Designing a minibinder against a Corynebacterium death-on-curing toxin

The site on this type II toxin-antitoxin system death-on-curing family toxin from Corynebacterium posed a problem of mixed chemistry. Its helices presented aliphatic and aromatic side chains among acidic and basic ones, so a binder had to cover nonpolar surface without stranding charges away from water. The structures and binding effects described here all came from computational prediction, and none was measured.

The target sequence was: MTDPRSVFRLEILAEWLTHQGFHVKDMGLLASAIERPWLQFNGRDLYPDMWRKAAALLDSIESSHPLHDGNKRVGVLLTLLFLRSYGVPDTAIDDDDLFELVCDVASKHLEVSEIASRLQRITEH

The starting minibinder, 66 residues long, was: MKSIYSAEFWRRLDGPGDKGKTESMAELAVSLIAFLLEFNKDDEELSKLLQEIYDAFLEKYEKENQ

Predicted structure:
Amino acid sequence: MTDPRSVFRLEILAEWLTHQGFHVKDMGLLASAIERPWLQFNGRDLYPDMWRKAAALLDSIESSHPLHDGNKRVGVLLTLLFLRSYGVPDTAIDDDDLFELVCDVASKHLEVSEIASRLQRITEH
Amino acid sequence: MKSIYSAEFWRRLDGPGDKGKTESMAELAVSLIAFLLEFNKDDEELSKLLQEIYDAFLEKYEKENQ
Repeated sequence: MTDPRSVFRLEILAEWLTHQGFHVKDMGLLASAIERPWLQFNGRDLYPDMWRKAAALLDSIESSHPLHDGNKRVGVLLTLLFLRSYGVPDTAIDDDDLFELVCDVASKHLEVSEIASRLQRITEH
Repeated sequence: MKSIYSAEFWRRLDGPGDKGKTESMAELAVSLIAFLLEFNKDDEELSKLLQEIYDAFLEKYEKENQ
């Protein structure tokens, strides 16, 4: 079984971003965003299920802005890849629903659990 | 039903502060998967998953954009 954690390697992502013409404003923020799904506190996962993990990833990119530009596009792409690494298809997601969620994440102080619930609903409907 | 695979959706994601790099989802997804495949070619199981993801993005994008 492929470990979703191994899909997101900082060095590969940073090189890809540069190749595509994106500017990584803060490598520490990018590193933190891709590691956030796996954070633990007192030996317990802060984000125990795939939906909370995906939400944590999206939230970190959209809220901390590791790139000079393209944070929404890259955040969405990485989130969709994350879901697919768990075998979850994204083909039924409505574009208005996802756009609204991403914009809310970027502009509001949504809890990760709320982001996760909305992401799951629009993905599995 | 509108689709997240359309070029228009990805253009909507450009914010006021973003530089004007215009990319379709297929272009971004394909380039990312190609990078991941290159650096993970020793992992047969991951490579198979990545190839399946690549094919799915490309197929869906073509359907949504003609």

Each variant was made from the parent sequence, meaning the best design up to that point, and replaced it only if predicted to bind better. All substitutions were in the binder.

K2T/A29N left predicted affinity about the same. Threonine hydrogen-bonded to target D95, which the lysine had only rested against, and asparagine in helix 2 met target L77 more fully than alanine had. The added contacts brought no net benefit.

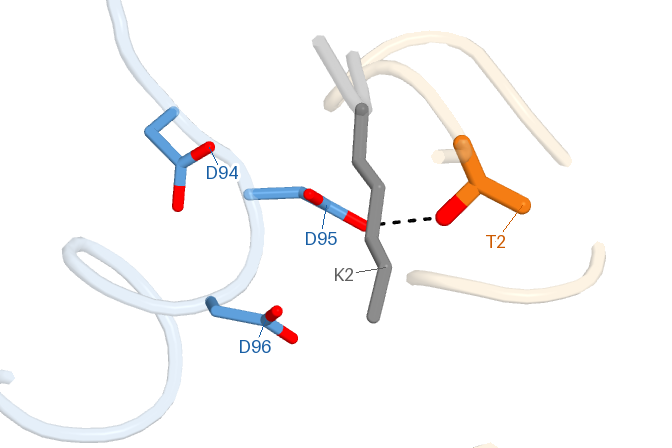
K2T is shown near target D94, D95 and D96, with the old side chain in gray, the new one in orange and target residues in blue. In every panel, a dashed line is a polar contact in that particular model; only those that persist from model to model count as bonds in the text.

L28R was predicted to bind about as well as the parent sequence. This helix 2 position gave up packing against target W16 and F22 for a hydrogen bond to target Q20, apparently an even trade.

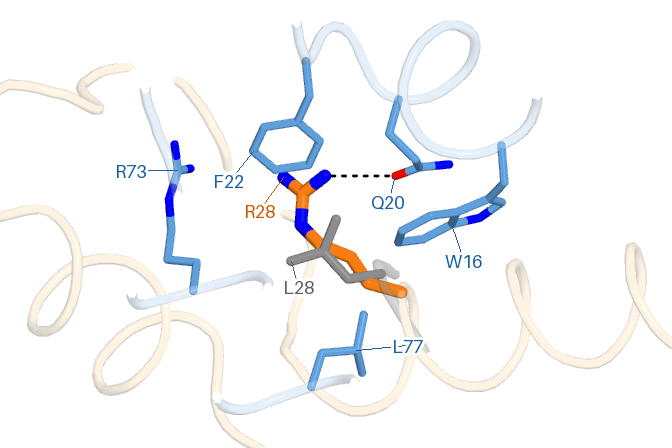
L28R is shown with target W16, Q20, F22, R73 and L77.

F57L made no appreciable difference to predicted binding. The helix 3 phenylalanine had only grazed target L80 and D90, so little was lost when leucine made no lasting contact.

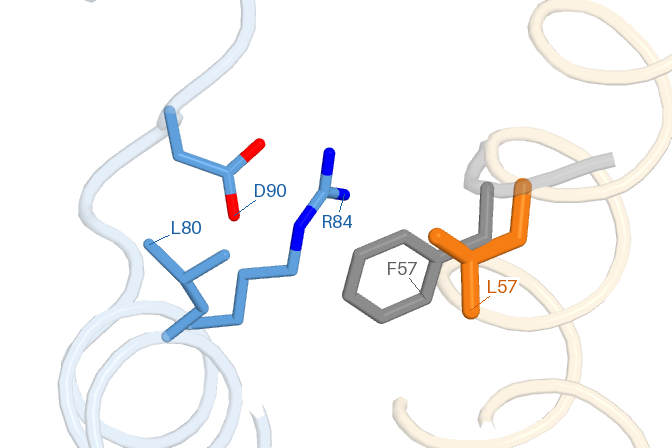
F57L is shown with target L80, R84 and D90.

I53K was a poorer predicted binder. The helix 3 isoleucine had lain against target L81 and R84, and the variant could not be placed reliably enough to read new contacts. A positive charge probably fitted badly between a leucine and an arginine.

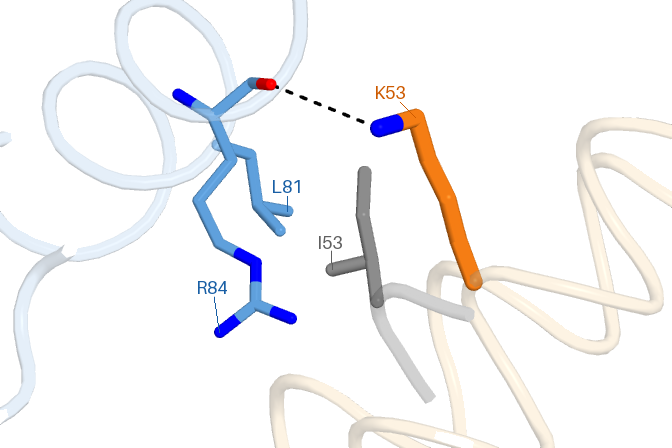
I53K is shown with target L81 and R84.

F39K was predicted to improve binding greatly and gave the new parent sequence. Like phenylalanine, the helix 2 lysine leaned on target I12, but it also formed a salt bridge with target E15. Lysine seemed to suit this boundary because its methylene groups could cover the nonpolar residue while its amine reached the acid. Helix 3 also gained contacts with target T2, S6 and S85.

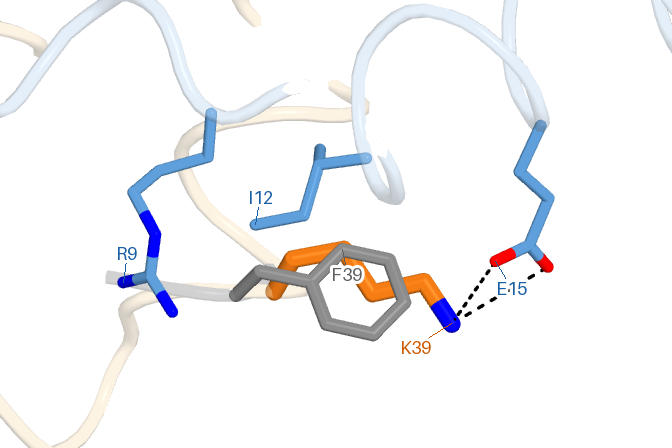
F39K is shown with target R9, I12 and E15.

With G20V, predicted affinity was essentially unchanged. Neither glycine nor valine at this loop position engaged the target consistently.

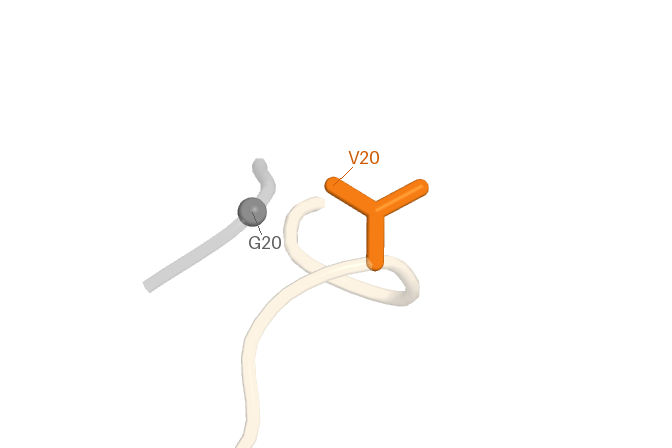
G20V is shown with the old binder laid onto the new pose and no target residue close enough to draw.

L13E/L46Y was predicted to bind far worse. The loop leucine had nestled among target K72, R73, V76 and F99, whereas glutamate retained only F99. Tyrosine in helix 3 kept target T2 and S6 and added V7, but binder I4 lost target L80, D90 and I93. Putting a carboxylate in place of a well-packed leucine was the likelier cause, although the substitutions were not tested separately.

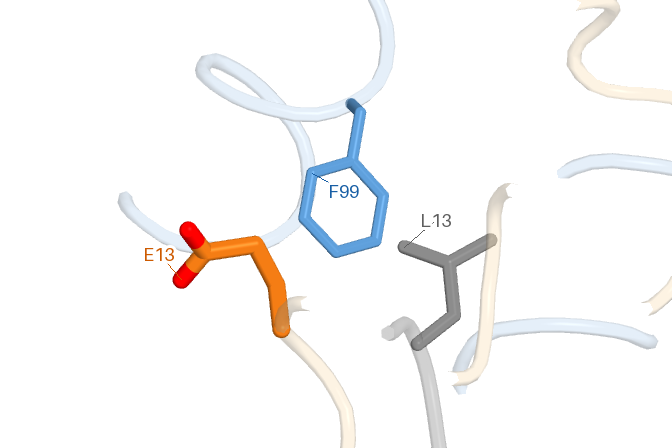
L13E is shown with target F99, with the old binder laid onto the new pose.

M25S/S31Y was expected to reduce affinity sharply. Methionine had covered target L77 and L80, while the serine replacing it merely brushed target R73. Further along helix 2, tyrosine lost the hydrogen bonds that binder S31 had made to target W16 and Q20, and hardly touched either residue. Nonpolar cover and polar anchoring disappeared together, and either loss could have been responsible.

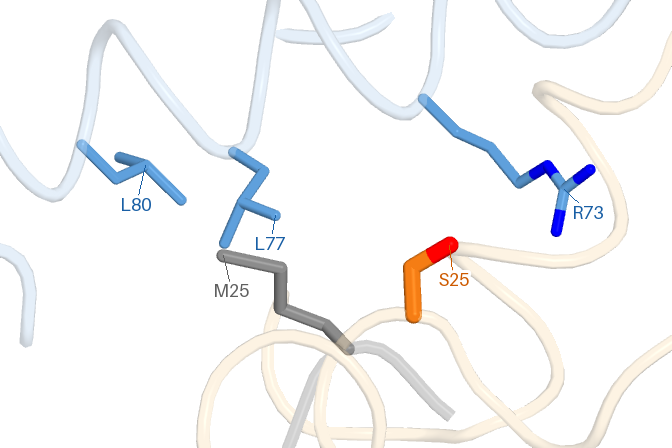
M25S is shown with target R73, L77 and L80.

D18L was neither a better nor a poorer predicted binder. The loop aspartate had hydrogen-bonded to the backbone of target G70 but sat close to the like charge of target D69. Leucine lay against target D69 and R73, and the lost bond may have offset the relief from repulsion. Binder D14 also now approached that same acid.

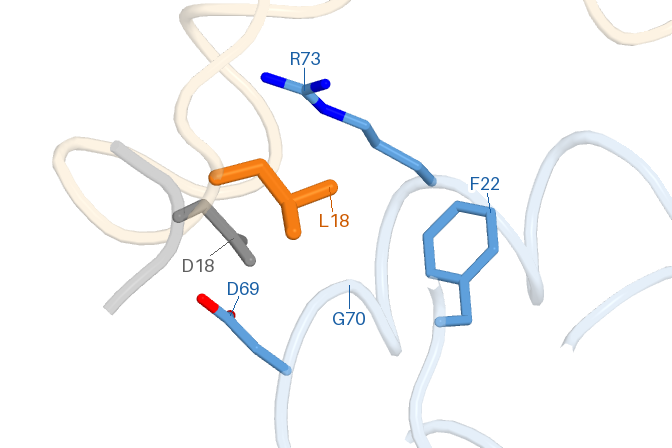
D18L is shown with target F22, D69, G70 and R73.

L28A was a far better predicted binder and was carried forward with F39K. Leucine had rested on target W16, whereas alanine met target L77. Elsewhere, binder Y5 gained target L80 and binder W10 gained target F22. Since leucine and arginine had performed alike here, size may have mattered more than polarity, with a small side chain letting helix 2 settle more favorably.

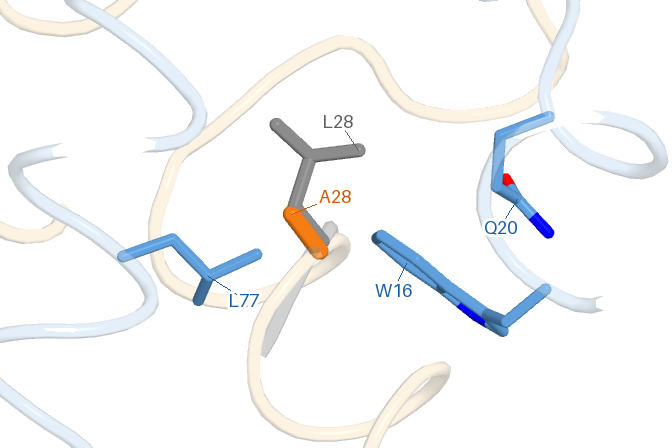
L28A is shown with target W16, Q20 and L77.

I4H was predicted to impair binding. The loop isoleucine had fitted among target L80, D90, I93, D95 and L98. Histidine kept most of that packing and added hydrogen bonds to target D90 and the backbone of I93, but binder Y5, L46 and L50 each lost contact with part of the target. The new bonds perhaps could not repay the cost of placing a polar ring among aliphatic side chains.

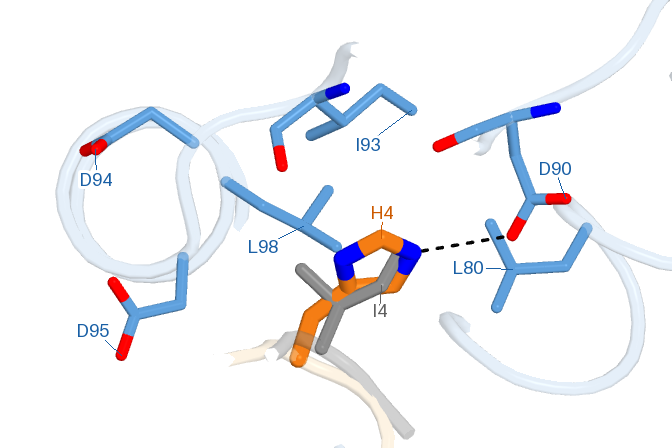
I4H is shown with target L80, D90, I93, D94, D95 and L98.

T22I had little effect on predicted affinity. The loop threonine had skimmed target Q20, and isoleucine made fuller contact with both Q20 and W16. The contacts did not explain why this failed to help.

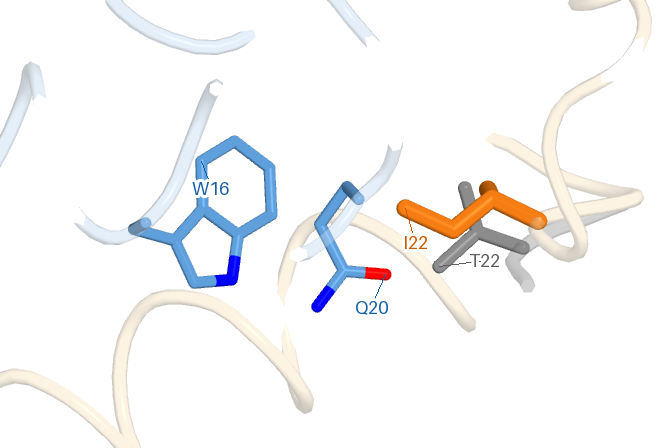
T22I is shown with target W16 and Q20.

D18L/K60I was expected to enhance affinity, and both substitutions entered the parent sequence. In place of an aspartate that by now scarcely reached the target, leucine lay against target D69 and R73 and hydrogen-bonded to R73 through its backbone. In helix 3, isoleucine removed a positive charge near target R84 and made contact with target T91. The earlier neutral result for D18L hinted that K60I mattered, but it came before L28A, so the gain could be assigned only to the pair.

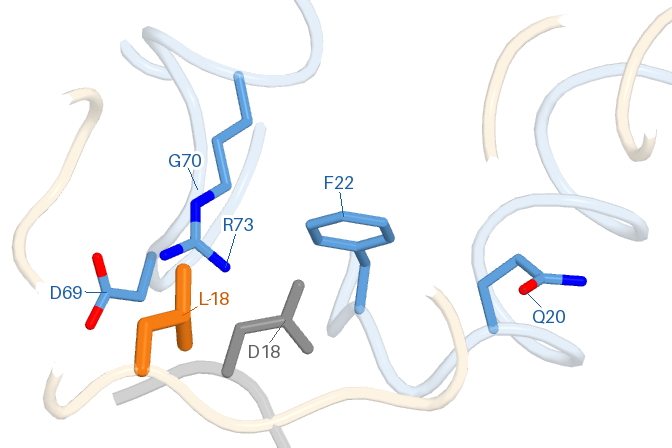
D18L is shown with target Q20, F22, D69, G70 and R73.

L32M was an equivalent predicted binder. Methionine reached the same target residues as leucine, W16, L77 and L81, suggesting that either nonpolar side chain could fill this space beside helix 2.

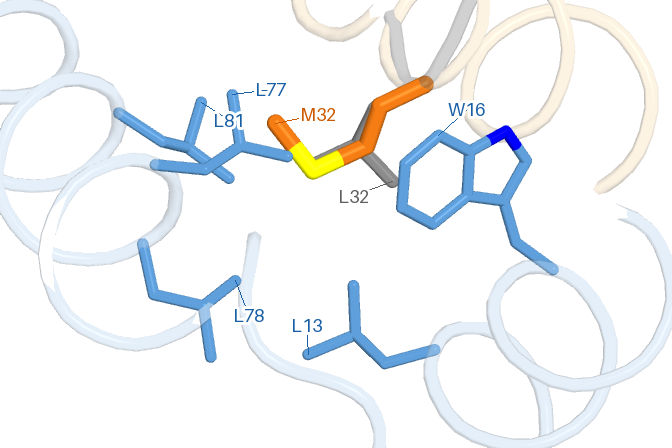
L32M is shown with target L13, W16, L77, L78 and L81.

Predicted binding held steady with S31Q. Glutamine preserved serine's hydrogen bond to target Q20 but lost its bond and packing with target W16, which therefore appeared dispensable at this position.

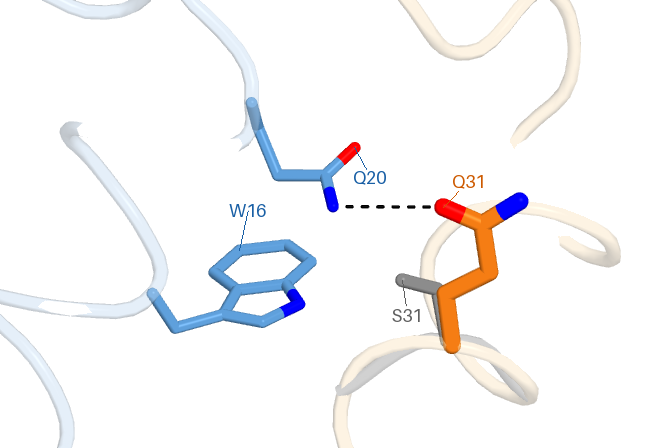
S31Q is shown with target W16 and Q20.

For G15D/K39L, predicted affinity was lower. The loop glycine's backbone had hydrogen-bonded to target R73, which aspartate only brushed, and neighboring binder L13 and D14 also lost hydrogen bonds. Leucine kept target I12 but could not form the salt bridge with target E15. That loss agreed with the F39K result, though disturbance of the loop may also have contributed.

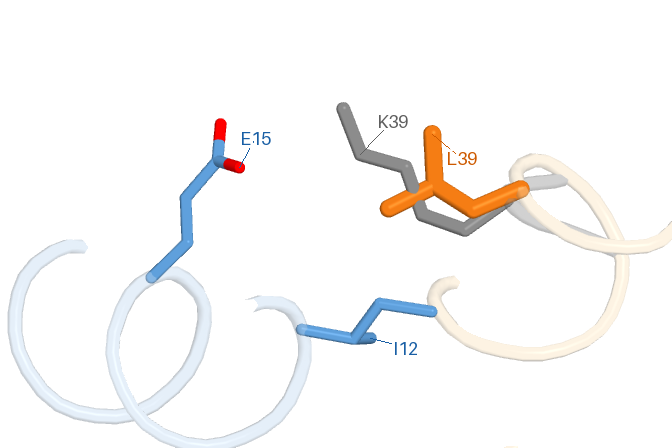
K39L is shown with target I12 and E15.

K2V was predicted to bind much like the parent sequence. A backbone hydrogen bond to target D95 replaced lysine's glancing contact. As with the earlier threonine, this position near the binder's N terminus seemed tolerant.

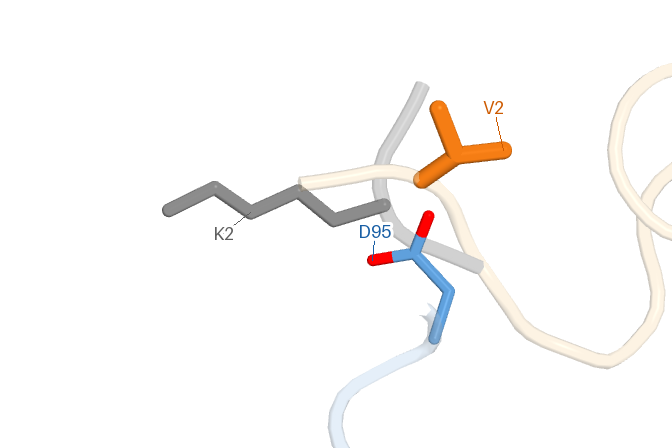
K2V is shown with target D95.

F57W left predicted affinity about where it was. Tryptophan kept the phenylalanine's contacts with target L81 and R84 and added L80. Gains elsewhere came with losses, including that of binder A28 against target L77, so the larger ring apparently redistributed the packing without improving it.

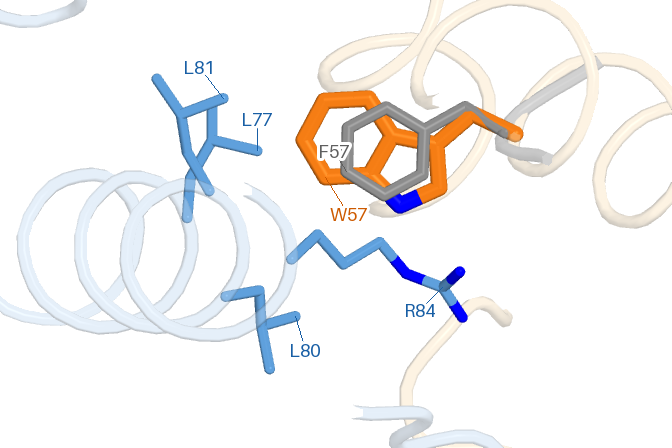
F57W is shown with target L77, L80, L81 and R84.

The best design overall carried D18L/L28A/F39K/K60I. It was a far better predicted binder than the start, and its interface was modelled with confidence.

Its sequence was: MKSIYSAEFWRRLDGPGLKGKTESMAEAAVSLIAFLLEKNKDDEELSKLLQEIYDAFLEIYEKENQ

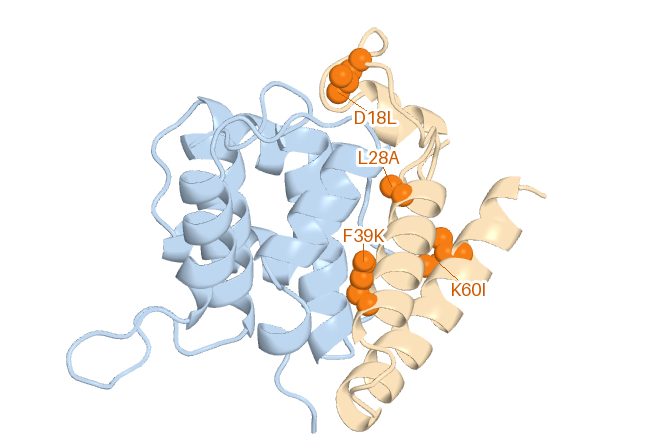
The whole final complex is shown with the target in pale blue, the binder in pale orange and the side chains that differ from the start as orange spheres.

The predictions favored a nonpolar interface bordered by matched charges. Binder I4, F9 and L13 covered the surface around target V76, L80, L98 and F99, while binder M25, L32, F35 and I53 covered target W16, L77, L80 and L81. Isoleucine was preferred to the polar replacements tried at binder positions 4 and 53, and position 32 accepted leucine or methionine. The clearest preferences were for a small residue at binder position 28 and for lysine at 39, spanning target I12 and E15. Binder R12 paired with target D95 and D96, although it was never varied. Serine or glutamine at binder position 31 kept a hydrogen bond to target Q20, the loop containing binder G15 held target R73 through its backbone, and aliphatic residues at binder positions 18 and 60 were favored together.

The models argued against charged or polar side chains at the packed nonpolar positions, and against bulk at binder position 28. L13E/L46Y, M25S/S31Y and G15D/K39L were also combinations to avoid, though the share of each substitution remained unresolved. Changes at binder positions 2, 20, 22 and 57 made little difference, and an added contact or hydrogen bond was not in itself a sign of higher predicted affinity.